# Fitting a Nanobody Loop to a Greasy, Acid-Rimmed Patch on PqqD

How does one protein loop satisfy a surface that is oily in the middle and negatively charged around it? That was the problem posed by this site on coenzyme PQQ synthesis protein D (PqqD) from Eubacteriales, a small protein that helps handle the precursor peptide of the cofactor PQQ. Greasy side chains reward burial and shape. Acidic ones reward positive charge, and punish a binder that covers them without offering any. The binder was a nanobody, and nearly all of its contacts came from one long loop, CDR3.

Every structure here was modelled, and every verdict on binding was computed from those models; nothing was measured.

Target sequence: MDRNTLIHLKKQISVTDLSGEKVMIDFDSGKYYMLKGVGNDIWDLIQSDITAGEIINKLLSEYDVTEDVCTSSVFTFLTKLKEIEFID

Starting binder sequence: QVQLQESGGGLVQPGGSLRLSCSASGSTSGIVTMGWYRQALGKQRELVANISSGGSTKYIDSVKGRFTISRDNAKNMVYLQMNSLKPEDTAVYFCNAKARPPGISFGLKKYWGQGTQVTVSS

Computed backbone of the complex, before any changes:
């Protein structure tokens, strides 16, 4: 994964807000996942096709964080979404 | 969520003074730093001054000795006293707050006001 990687959601995922945190329900697997912290921000950004680089740039504008830390956190989160087959 | 509202901008002659105020509301308990940035027409936004919750201040060189930032933690207010104003100080001034978000996060979240115009002209 690199900054040019296009992030595309593979399937519809039901999302419910619980006390300001998002709970994702994958009806295909019967599993649910809790979004915390910056994961909520990333989830909102990928609702339309977007590159990983665009996500990183947006978060750098909104958070006081180094580029290295932001890049690592974004790639870690997106890699987890790919592992559970939410994104291509 | 933190909402910021600036006031106190206006038109002033060179050598004059203005006092900017910024009110913070919403989830203010996590605010670590408040400050002022400015953006002149056609230029990028730049830091002017910031102040920590403990009262530590920082200024850019071009305003040292002329501008004073202060903070009232009880009222969630930050102020910028601007003295000896110059035409080069003409800009939109933005209040900024950096706050610790709830839960685990990789950085402080930045919040911005809508800005207040300061114009220094003869």
């Amino acid at each position: 994964m690199d900054r040019n990687t296009l992030i595309h959601l593979k399937k519809q995922i039901s999302v419910t807000d619980l006390s300001g945190e998002k709970v994702m329900i994958d009806f295909d697997s019967g599993k649910y996942y809790m979004l915390k912290g910056v994961g909520n921000d990333i989830w909102d950004l990928i609702q339309s096709d977007i590159t990983a680089g665009e996500i990183i740039n947006k978060l750098l504008s909104e958070y006081d964080v180094t580029e290295d830390v932001c890049t690592s956190s974004v790639f870690t989160f997106l890699t987890k979404l790919k592992e559970i087959e939410f994104i291509d | 969520q933190v909402q910021l509202q600036e006031s106190g901008g206006g038109l002033v002659q060179p050598g004059g003074s203005l006092r900017l105020s910024c009110s913070a509301s919403g989830s203010t308990s996590g605010i670590v730093t408040m400050g002022w940035y400015r953006q002149a027409l056609g230029k990028q936004r730049e830091l002017v001054a910031n102040i920590s919750s403990g009262g530590s201040t920082k200024y850019i060189d071009s305003v040292k000795g002329r501008f004073t930032i202060s903070r009232d933690n009880a009222k969630n207010m930050v102020y910028l006293q601007m003295n000896s104003l110059k035409p080069e100080d003409t800009a939109v001034y933005f209040c900024n707050a950096k706050a610790r978000p709830p839960g685990i996060s990789f950085g402080l979240k930045k919040y911005w006001g809508q800005g207040t115009q300061v114009t220094v002209s003869s």

Residues are numbered sequentially along each chain, not by an antibody scheme. On the target, V38, L59, Y63, V65, V69 and C70 supplied most of the greasy surface, while D41, E62 and D64 supplied the negative charge. In the starting model, the binder's F106 lay against the target's V38, L59, Y63, V65 and C70. The binder's K98 formed a salt bridge with the target's D64, and its K109 packed against Y63. The binder's K110 lay along E62, Y63 and D64, with its side chain hydrogen-bonded to the backbone of L60. The backbones of the binder's L108 and K110 also paired with those of the target's D64 and E62.

Each step below changed the best design so far, called the parent. A mutation was carried forward only if the new design was predicted to bind better.

## Step 1: G to Q at position 107, L to Q at position 108

According to the prediction, the variant with G to Q at position 107 and L to Q at position 108 bound the target much worse than the parent, so the starting design remained the parent. Before the change, the binder's G107 only grazed the target's Y63 and D64, while L108 held D64 through a backbone-to-backbone hydrogen bond. With both glutamines in place, the model could not settle on a trustworthy arrangement. Glutamine is far bulkier than glycine, so crowding may have contributed, but the two mutations were not separated.

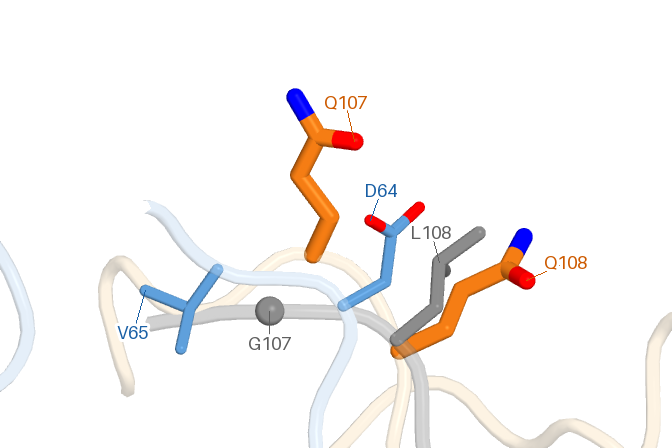
Close-up of G to Q at position 107 and L to Q at position 108, old side chains gray and new ones orange, with the target's D64 and V65 in blue. Each close-up shows one of several predicted models, with close polar atoms joined by dashes; the discussion ignores those that don't recur across predictions.

## Step 2: R to E at position 100, S to N at position 105

Honestly, the double mutant with R to E at position 100 and S to N at position 105 looked like a step backward in the prediction, and the parent was kept. The binder's R100 had no lasting contact with the target, and S105 only brushed Y63. The mutant's own placement was too uncertain to compare. Swapping a positive charge for a negative one near an acidic surface was probably unhelpful, though the asparagine may have played a part too.

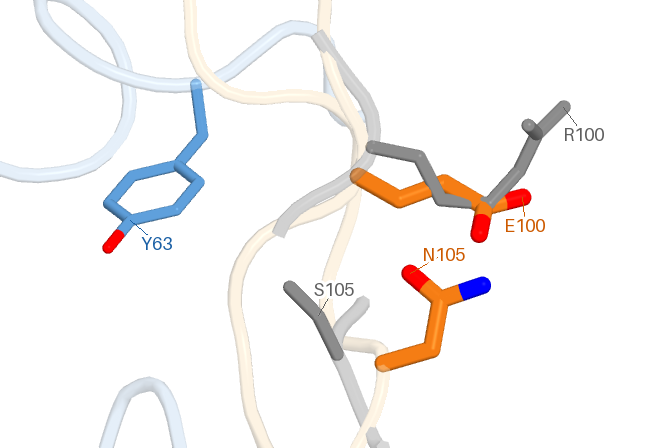
Close-up of R to E at position 100 and S to N at position 105, with the target's Y63.

## Step 3: P to M at position 101

Now, when it came to P to M at position 101, predicted binding to the target got better, and M101 was carried into a new parent. Neither the old proline nor the new methionine held a lasting contact with the target. The one gain appeared elsewhere, where the binder's I104 came to rest against the target's G37. That is a small change, and the contacts do not really explain the improvement.

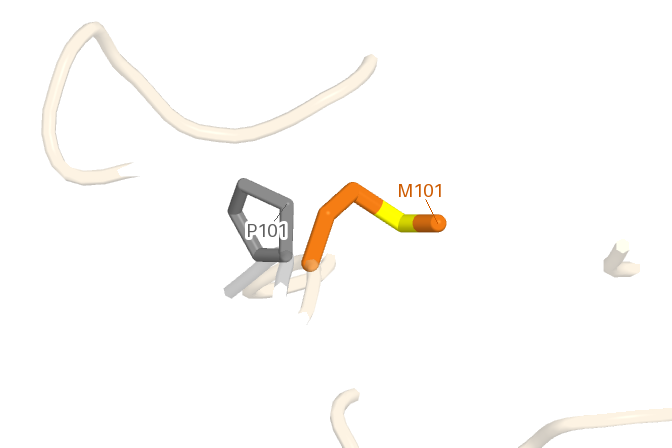
Close-up of P to M at position 101; no target residue is close enough to be drawn.

## Step 4: P to I at position 102

The variant with P to I at position 102 was predicted to be a weaker binder than the parent, so P102 stayed. Here too, neither the proline nor the isoleucine made a steady contact with the target. An oily side chain helps only when it finds an oily partner, and this one found none. Why it should actually have done harm, the contacts do not say.

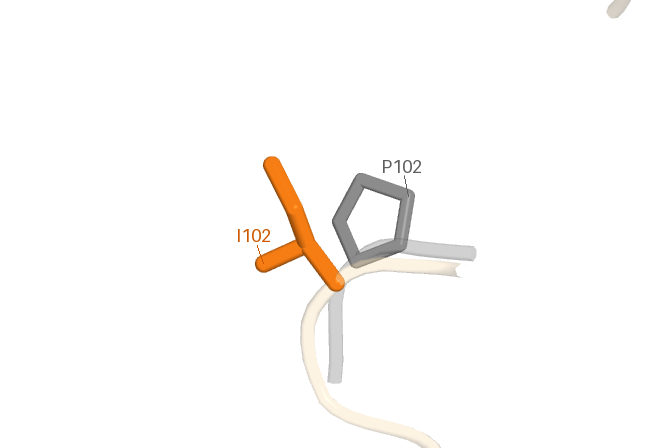
Close-up of P to I at position 102; no target residue is close enough to be drawn.

## Step 5: S to E at position 105

Following S to E at position 105, the complex with the target was predicted to be about equally stable, and the parent did not change. In the parent, S105 no longer had a steady contact with the target, and E105 had none either. A glutamate might seem risky beside so many acidic residues, but this one was probably too far from them for its charge to matter much.

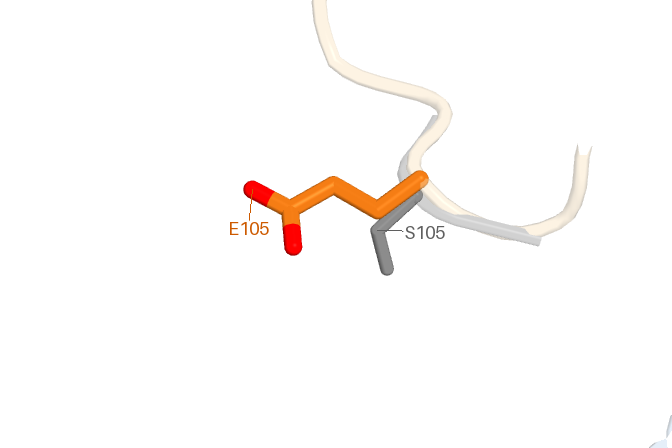
Close-up of S to E at position 105; no target residue is close enough to be drawn.

## Step 6: G to P at position 107

According to the prediction, the variant with G to P at position 107 bound the target worse than the parent, and G107 was retained. The glycine had only skimmed the target's Y63 and D64, whereas P107 packed against V38 and Y63. The binder's M101 also reached Y63, and F106 picked up V69. In exchange, F106 gave up V38, L59 and Y63. The likely lesson is that the proline's new contacts did not repay the aromatic packing that was lost.

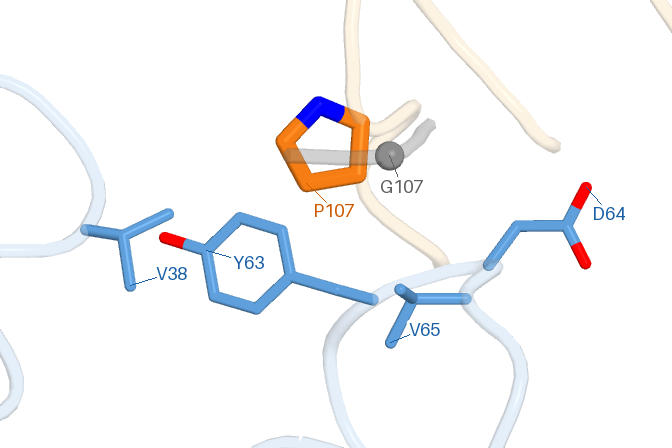
Close-up of G to P at position 107, with the target's V38, Y63, D64 and V65.

## Step 7: S to T at position 52, P to I at position 102

Honestly, the double mutant with S to T at position 52 and P to I at position 102 looked like a step backward by the prediction, so neither mutation was kept. Position 52 sits in a different loop, CDR2, and neither serine nor threonine touched the target there. Position 102 was equally empty of steady contacts before and after. The contacts offer no explanation, although the isoleucine had also been unfavorable by itself in step 4.

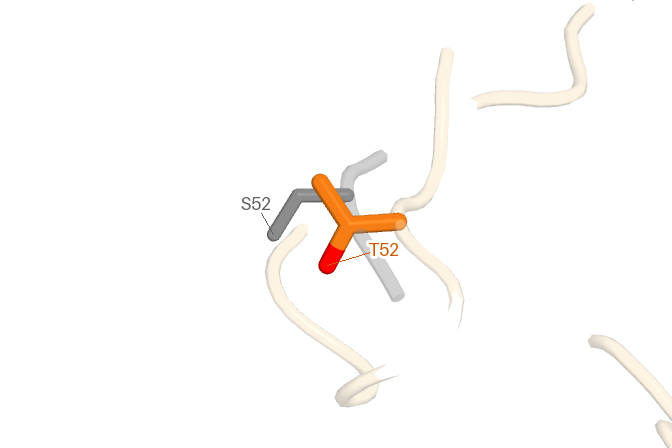
Close-up of S to T at position 52; no target residue is close enough to be drawn.

## Step 8: F to M at position 106

Now, when it came to F to M at position 106, predicted binding to the target got much worse, and the parent kept its phenylalanine. Yet M106 lay against the same target residues as F106 had: V38, L59, Y63, V65, C70 and S73. The binder's K109 even gained a salt bridge with D41, and I104 gained packing on V38. On the other side of the ledger, K98 lost its packing on D64, and K110 lost its side-chain hydrogen bond to the backbone of L60. In this pose, a slim methionine probably filled the space less well than a broad aromatic ring.

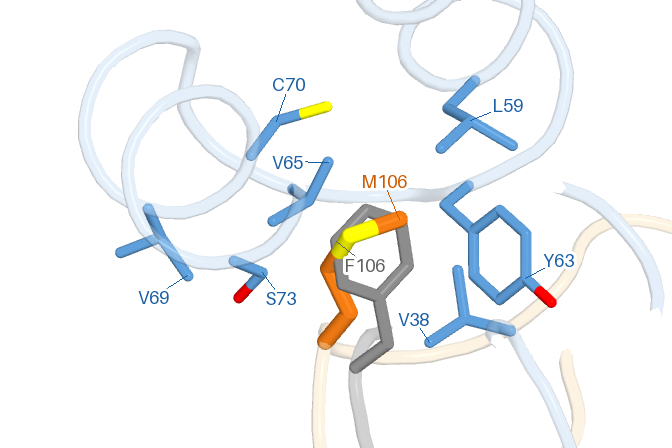
Close-up of F to M at position 106, with the target's V38, L59, Y63, V65, V69, C70 and S73.

## Step 9: F to Y at position 106

The variant with F to Y at position 106 was predicted to be a weaker binder than the parent, and F106 stayed once more. The tyrosine still packed against the target's V38, Y63, V65 and C70, but lost L59 and S73. Tyrosine is phenylalanine plus a polar hydroxyl group, and that group was probably a poor match for such a greasy pocket.

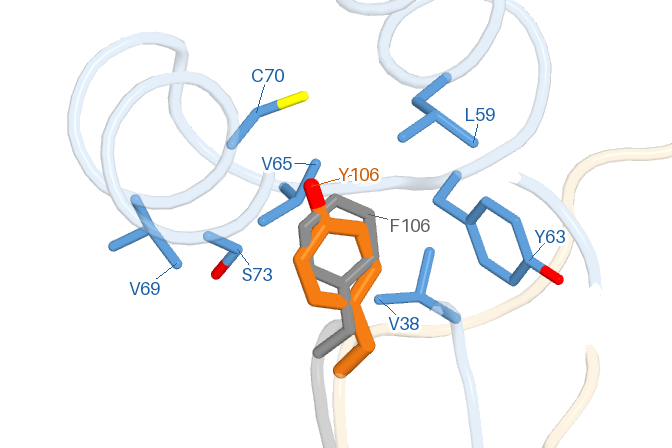
Close-up of F to Y at position 106, with the target's V38, L59, Y63, V65, V69, C70 and S73.

## Step 10: P to I at position 102, F to P at position 106

Following P to I at position 102 together with F to P at position 106, the complex with the target was predicted to be more stable. Both mutations were carried forward, joining M101 in the new parent. The whole pose shifted. P106 kept only V69 on the target, far less than F106 had covered. I102 now packed against K36 and paired its backbone with that of V38, while M101 settled on G37, V38 and Y63.

There were losses as well: K98's packing on D64, I104's on G37, and K110's side-chain bond to the backbone of L60. The new pose probably let other oily side chains take over from the phenylalanine. Isoleucine at 102 had been unfavorable in the earlier setting, and proline at 106 was not tested alone, so the credit belongs to the pair.

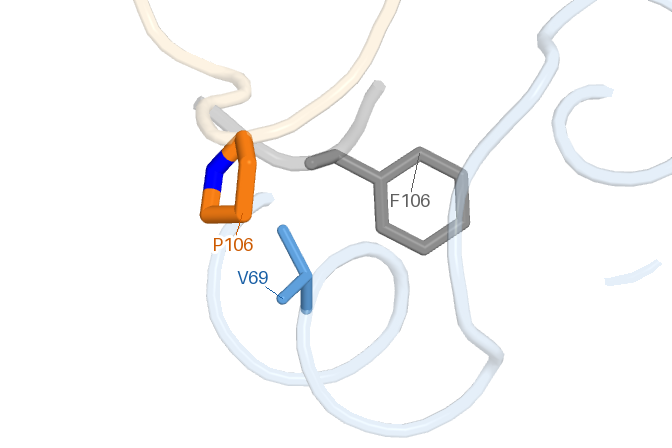
Close-up of F to P at position 106, the old binder laid onto the new pose, with the target's V69.

## Step 11: S to T at position 52

According to the prediction, the variant with S to T at position 52 bound the target about as well as the parent, which therefore stayed as it was. Neither side chain had a steady contact with the target. Adding one small methyl group out of reach of the interface would be expected to change little.

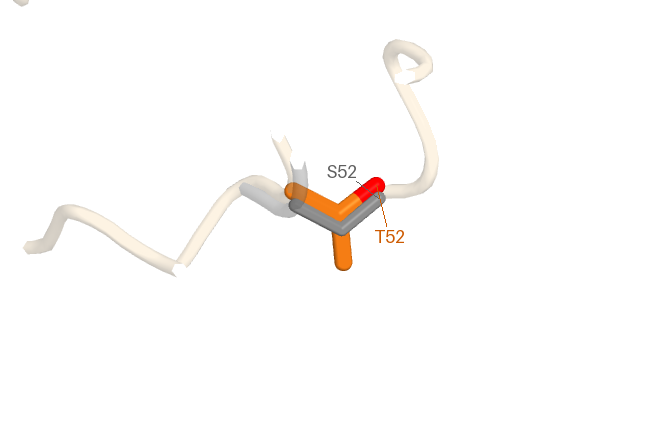
Close-up of S to T at position 52; no target residue is close enough to be drawn.

## Step 12: K to R at position 98, K to F at position 109

Honestly, the double mutant with K to R at position 98 and K to F at position 109 looked like a large step backward in the prediction, and both lysines were kept. In the parent, the binder's K98 formed a salt bridge with the target's D64, while K109 formed one with D41 and packed on Y63. The mutant gave no dependable pose. Arginine keeps the positive charge and phenylalanine does not, so the loss at 109 is the likelier culprit, but this pairing could not prove it.

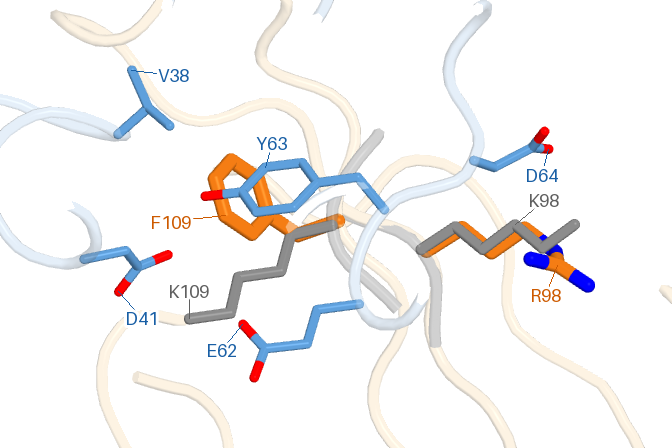
Close-up of K to R at position 98 and K to F at position 109, the variant laid onto the earlier design's pose, with the target's V38, D41, E62, Y63 and D64.

## Step 13: L to S at position 108, K to R at position 110

Now, when it came to L to S at position 108 with K to R at position 110, predicted binding to the target got much worse, and the parent was unchanged. L108 had paired its backbone with that of the target's D64. K110 had done the same with E62, while also packing on E62, Y63 and D64. No reliable arrangement emerged for the mutant. Serine gives up leucine's greasy bulk, whereas arginine preserves lysine's charge, so the serine may have been the more disruptive, though the two were not tested apart.

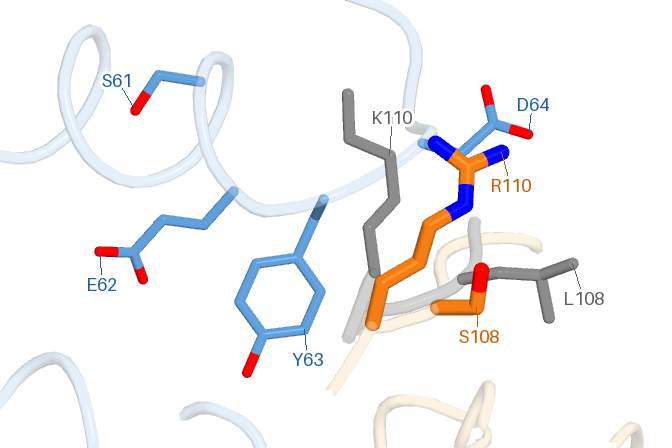
Close-up of L to S at position 108 and K to R at position 110, with the target's S61, E62, Y63 and D64.

## Step 14: I to M at position 104

The variant with I to M at position 104 was predicted to be a stronger binder than the parent, and M104 was carried forward alongside M101, I102 and P106. In the shifted pose, I104 had packed against the target's V38, Y63, V65, C70 and S73. M104 held on to Y63, V65 and C70, let go of V38 and S73, and gained L59. Methionine is longer and more flexible than isoleucine, which probably helped it reach that leucine.

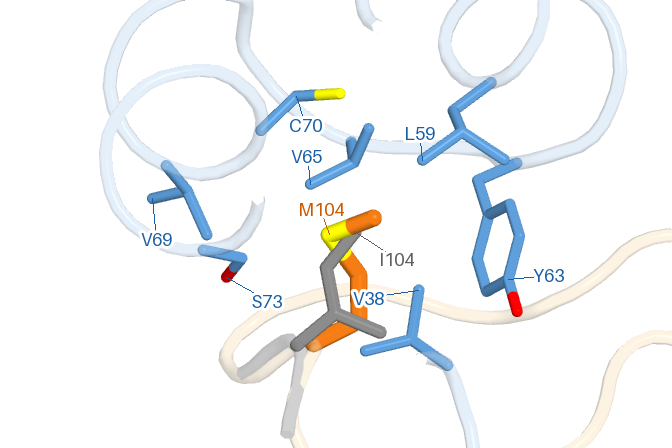
Close-up of I to M at position 104, with the target's V38, L59, Y63, V65, V69, C70 and S73.

## Step 15: G to L at position 103, K to L at position 110

Following G to L at position 103 and K to L at position 110, the complex with the target was predicted to be much less stable, and neither leucine was kept. The backbone of the binder's G103 had hydrogen-bonded to the target's S73, and K110 had lain along E62, Y63 and D64. The model found no convincing placement for the mutant. Removing a positive charge beside two acids probably hurt, but the added bulk at 103 could be to blame as well.

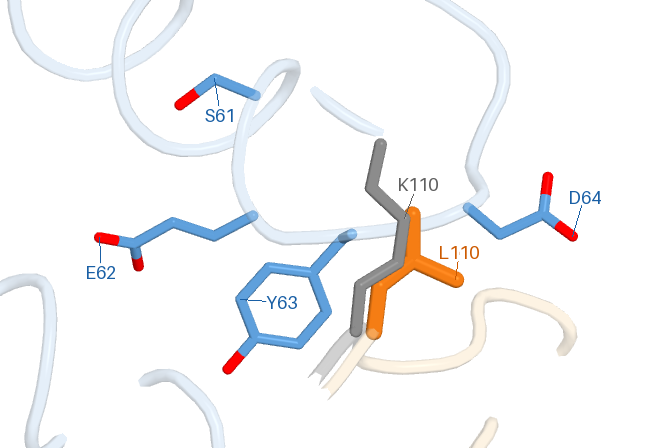
Close-up of K to L at position 110, with the target's S61, E62, Y63 and D64.

## Step 16: I to F at position 102

According to the prediction, the variant with I to F at position 102 bound the target about as well as the parent, so I102 remained. Both residues paired their backbone with that of the target's V38. The phenylalanine also packed against K36, with no visible benefit. A charged lysine is probably not much of a partner for an oily ring here.

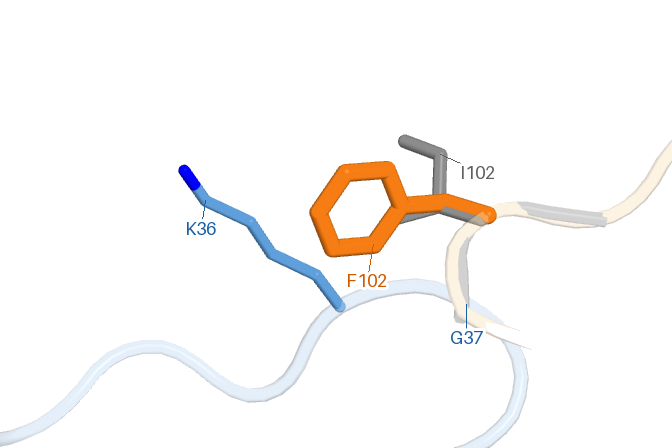
Close-up of I to F at position 102, with the target's K36 and G37.

## Step 17: K to Y at position 110

Honestly, the mutant with K to Y at position 110 looked like a step backward in the prediction, and the parent kept K110. The tyrosine preserved the backbone pairing with the target's E62 and still packed on E62, Y63 and D64. What it could not supply was lysine's positive charge, and beside two acidic residues that is the likeliest reason for the loss.

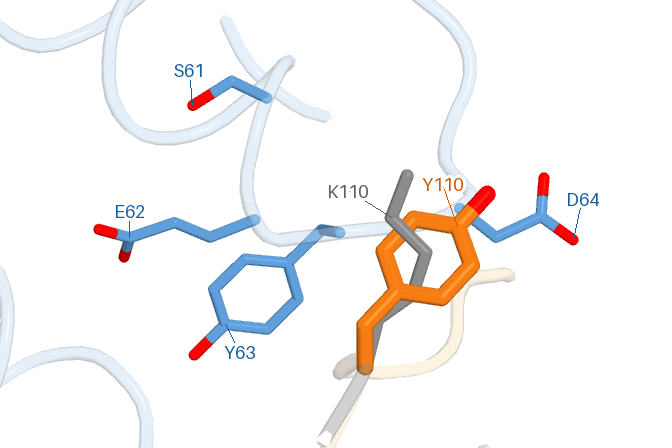
Close-up of K to Y at position 110, with the target's S61, E62, Y63 and D64.

## Step 18: K to L at position 109

Now, when it came to K to L at position 109, predicted binding to the target got much worse, and K109 stayed. The lysine had made a salt bridge with the target's D41 while packing on Y63. Leucine could still be greasy against Y63 but could not answer D41's charge, which probably explains the drop. The model offered no confident pose to check this against.

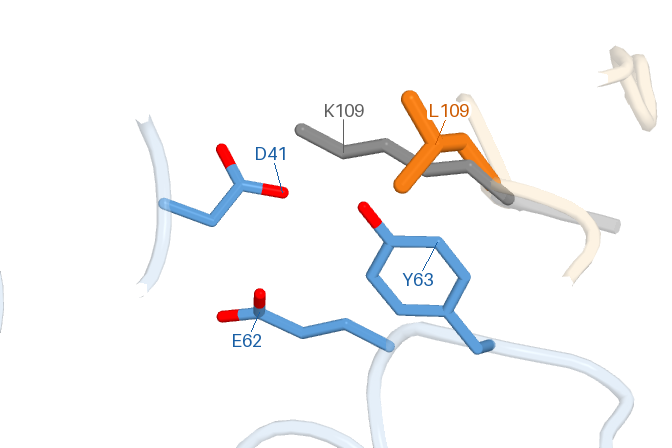
Close-up of K to L at position 109, the variant laid onto the earlier design's pose, with the target's D41, E62 and Y63.

## The design that came out ahead

The best design overall was the parent from step 14, carrying M101, I102, M104 and P106. It was predicted to bind far better than the starting nanobody, with moderate confidence in its modelled interface.

Final binder sequence: QVQLQESGGGLVQPGGSLRLSCSASGSTSGIVTMGWYRQALGKQRELVANISSGGSTKYIDSVKGRFTISRDNAKNMVYLQMNSLKPEDTAVYFCNAKARMIGMSPGLKKYWGQGTQVTVSS

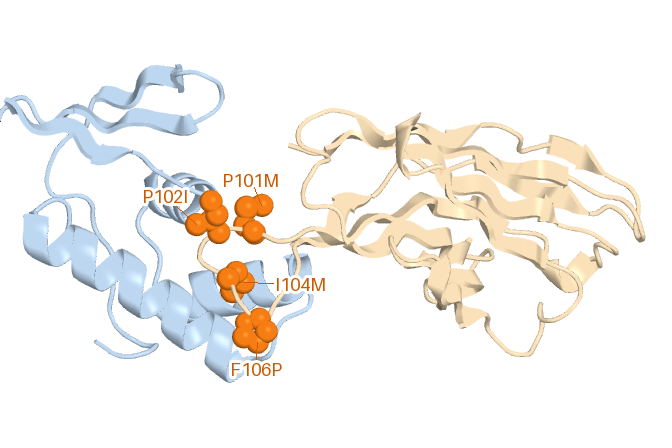
The whole final complex, with the target in pale blue, the binder in pale orange, and the side chains that differ from the start as orange spheres.

## What this target wants from a binder

The predictions favored a loop that is oily at its center and positively charged along its flank. For the greasy patch, they favored methionine at 104, resting on the target's L59, Y63, V65 and C70, and methionine at 101, which reached G37, V38 and Y63 once the pose had shifted. Position 106 depended on its setting. In the original pose phenylalanine was preferred to methionine or tyrosine, while proline succeeded only together with isoleucine at 102. At 102, phenylalanine served about as well as isoleucine in the new pose.

For the acidic rim, lysine was favored at 109, facing D41, and at 110, beside E62 and D64. Uncharged replacements tested alone at either position were predicted to bind worse. K98, facing D64, looks worth keeping, but it was only ever changed along with K109.

Glycine was favored over proline at 107. Caution also suggests leaving G103 and L108 alone, since their backbones bond to the target, although both were tested only in pairs. Positions 52 and 105 tolerated single changes without gain, so they offer little leverage. Above all, the predictions advise against trading a lysine that faces an acid for an oily or aromatic side chain, even one that keeps the same neighbors.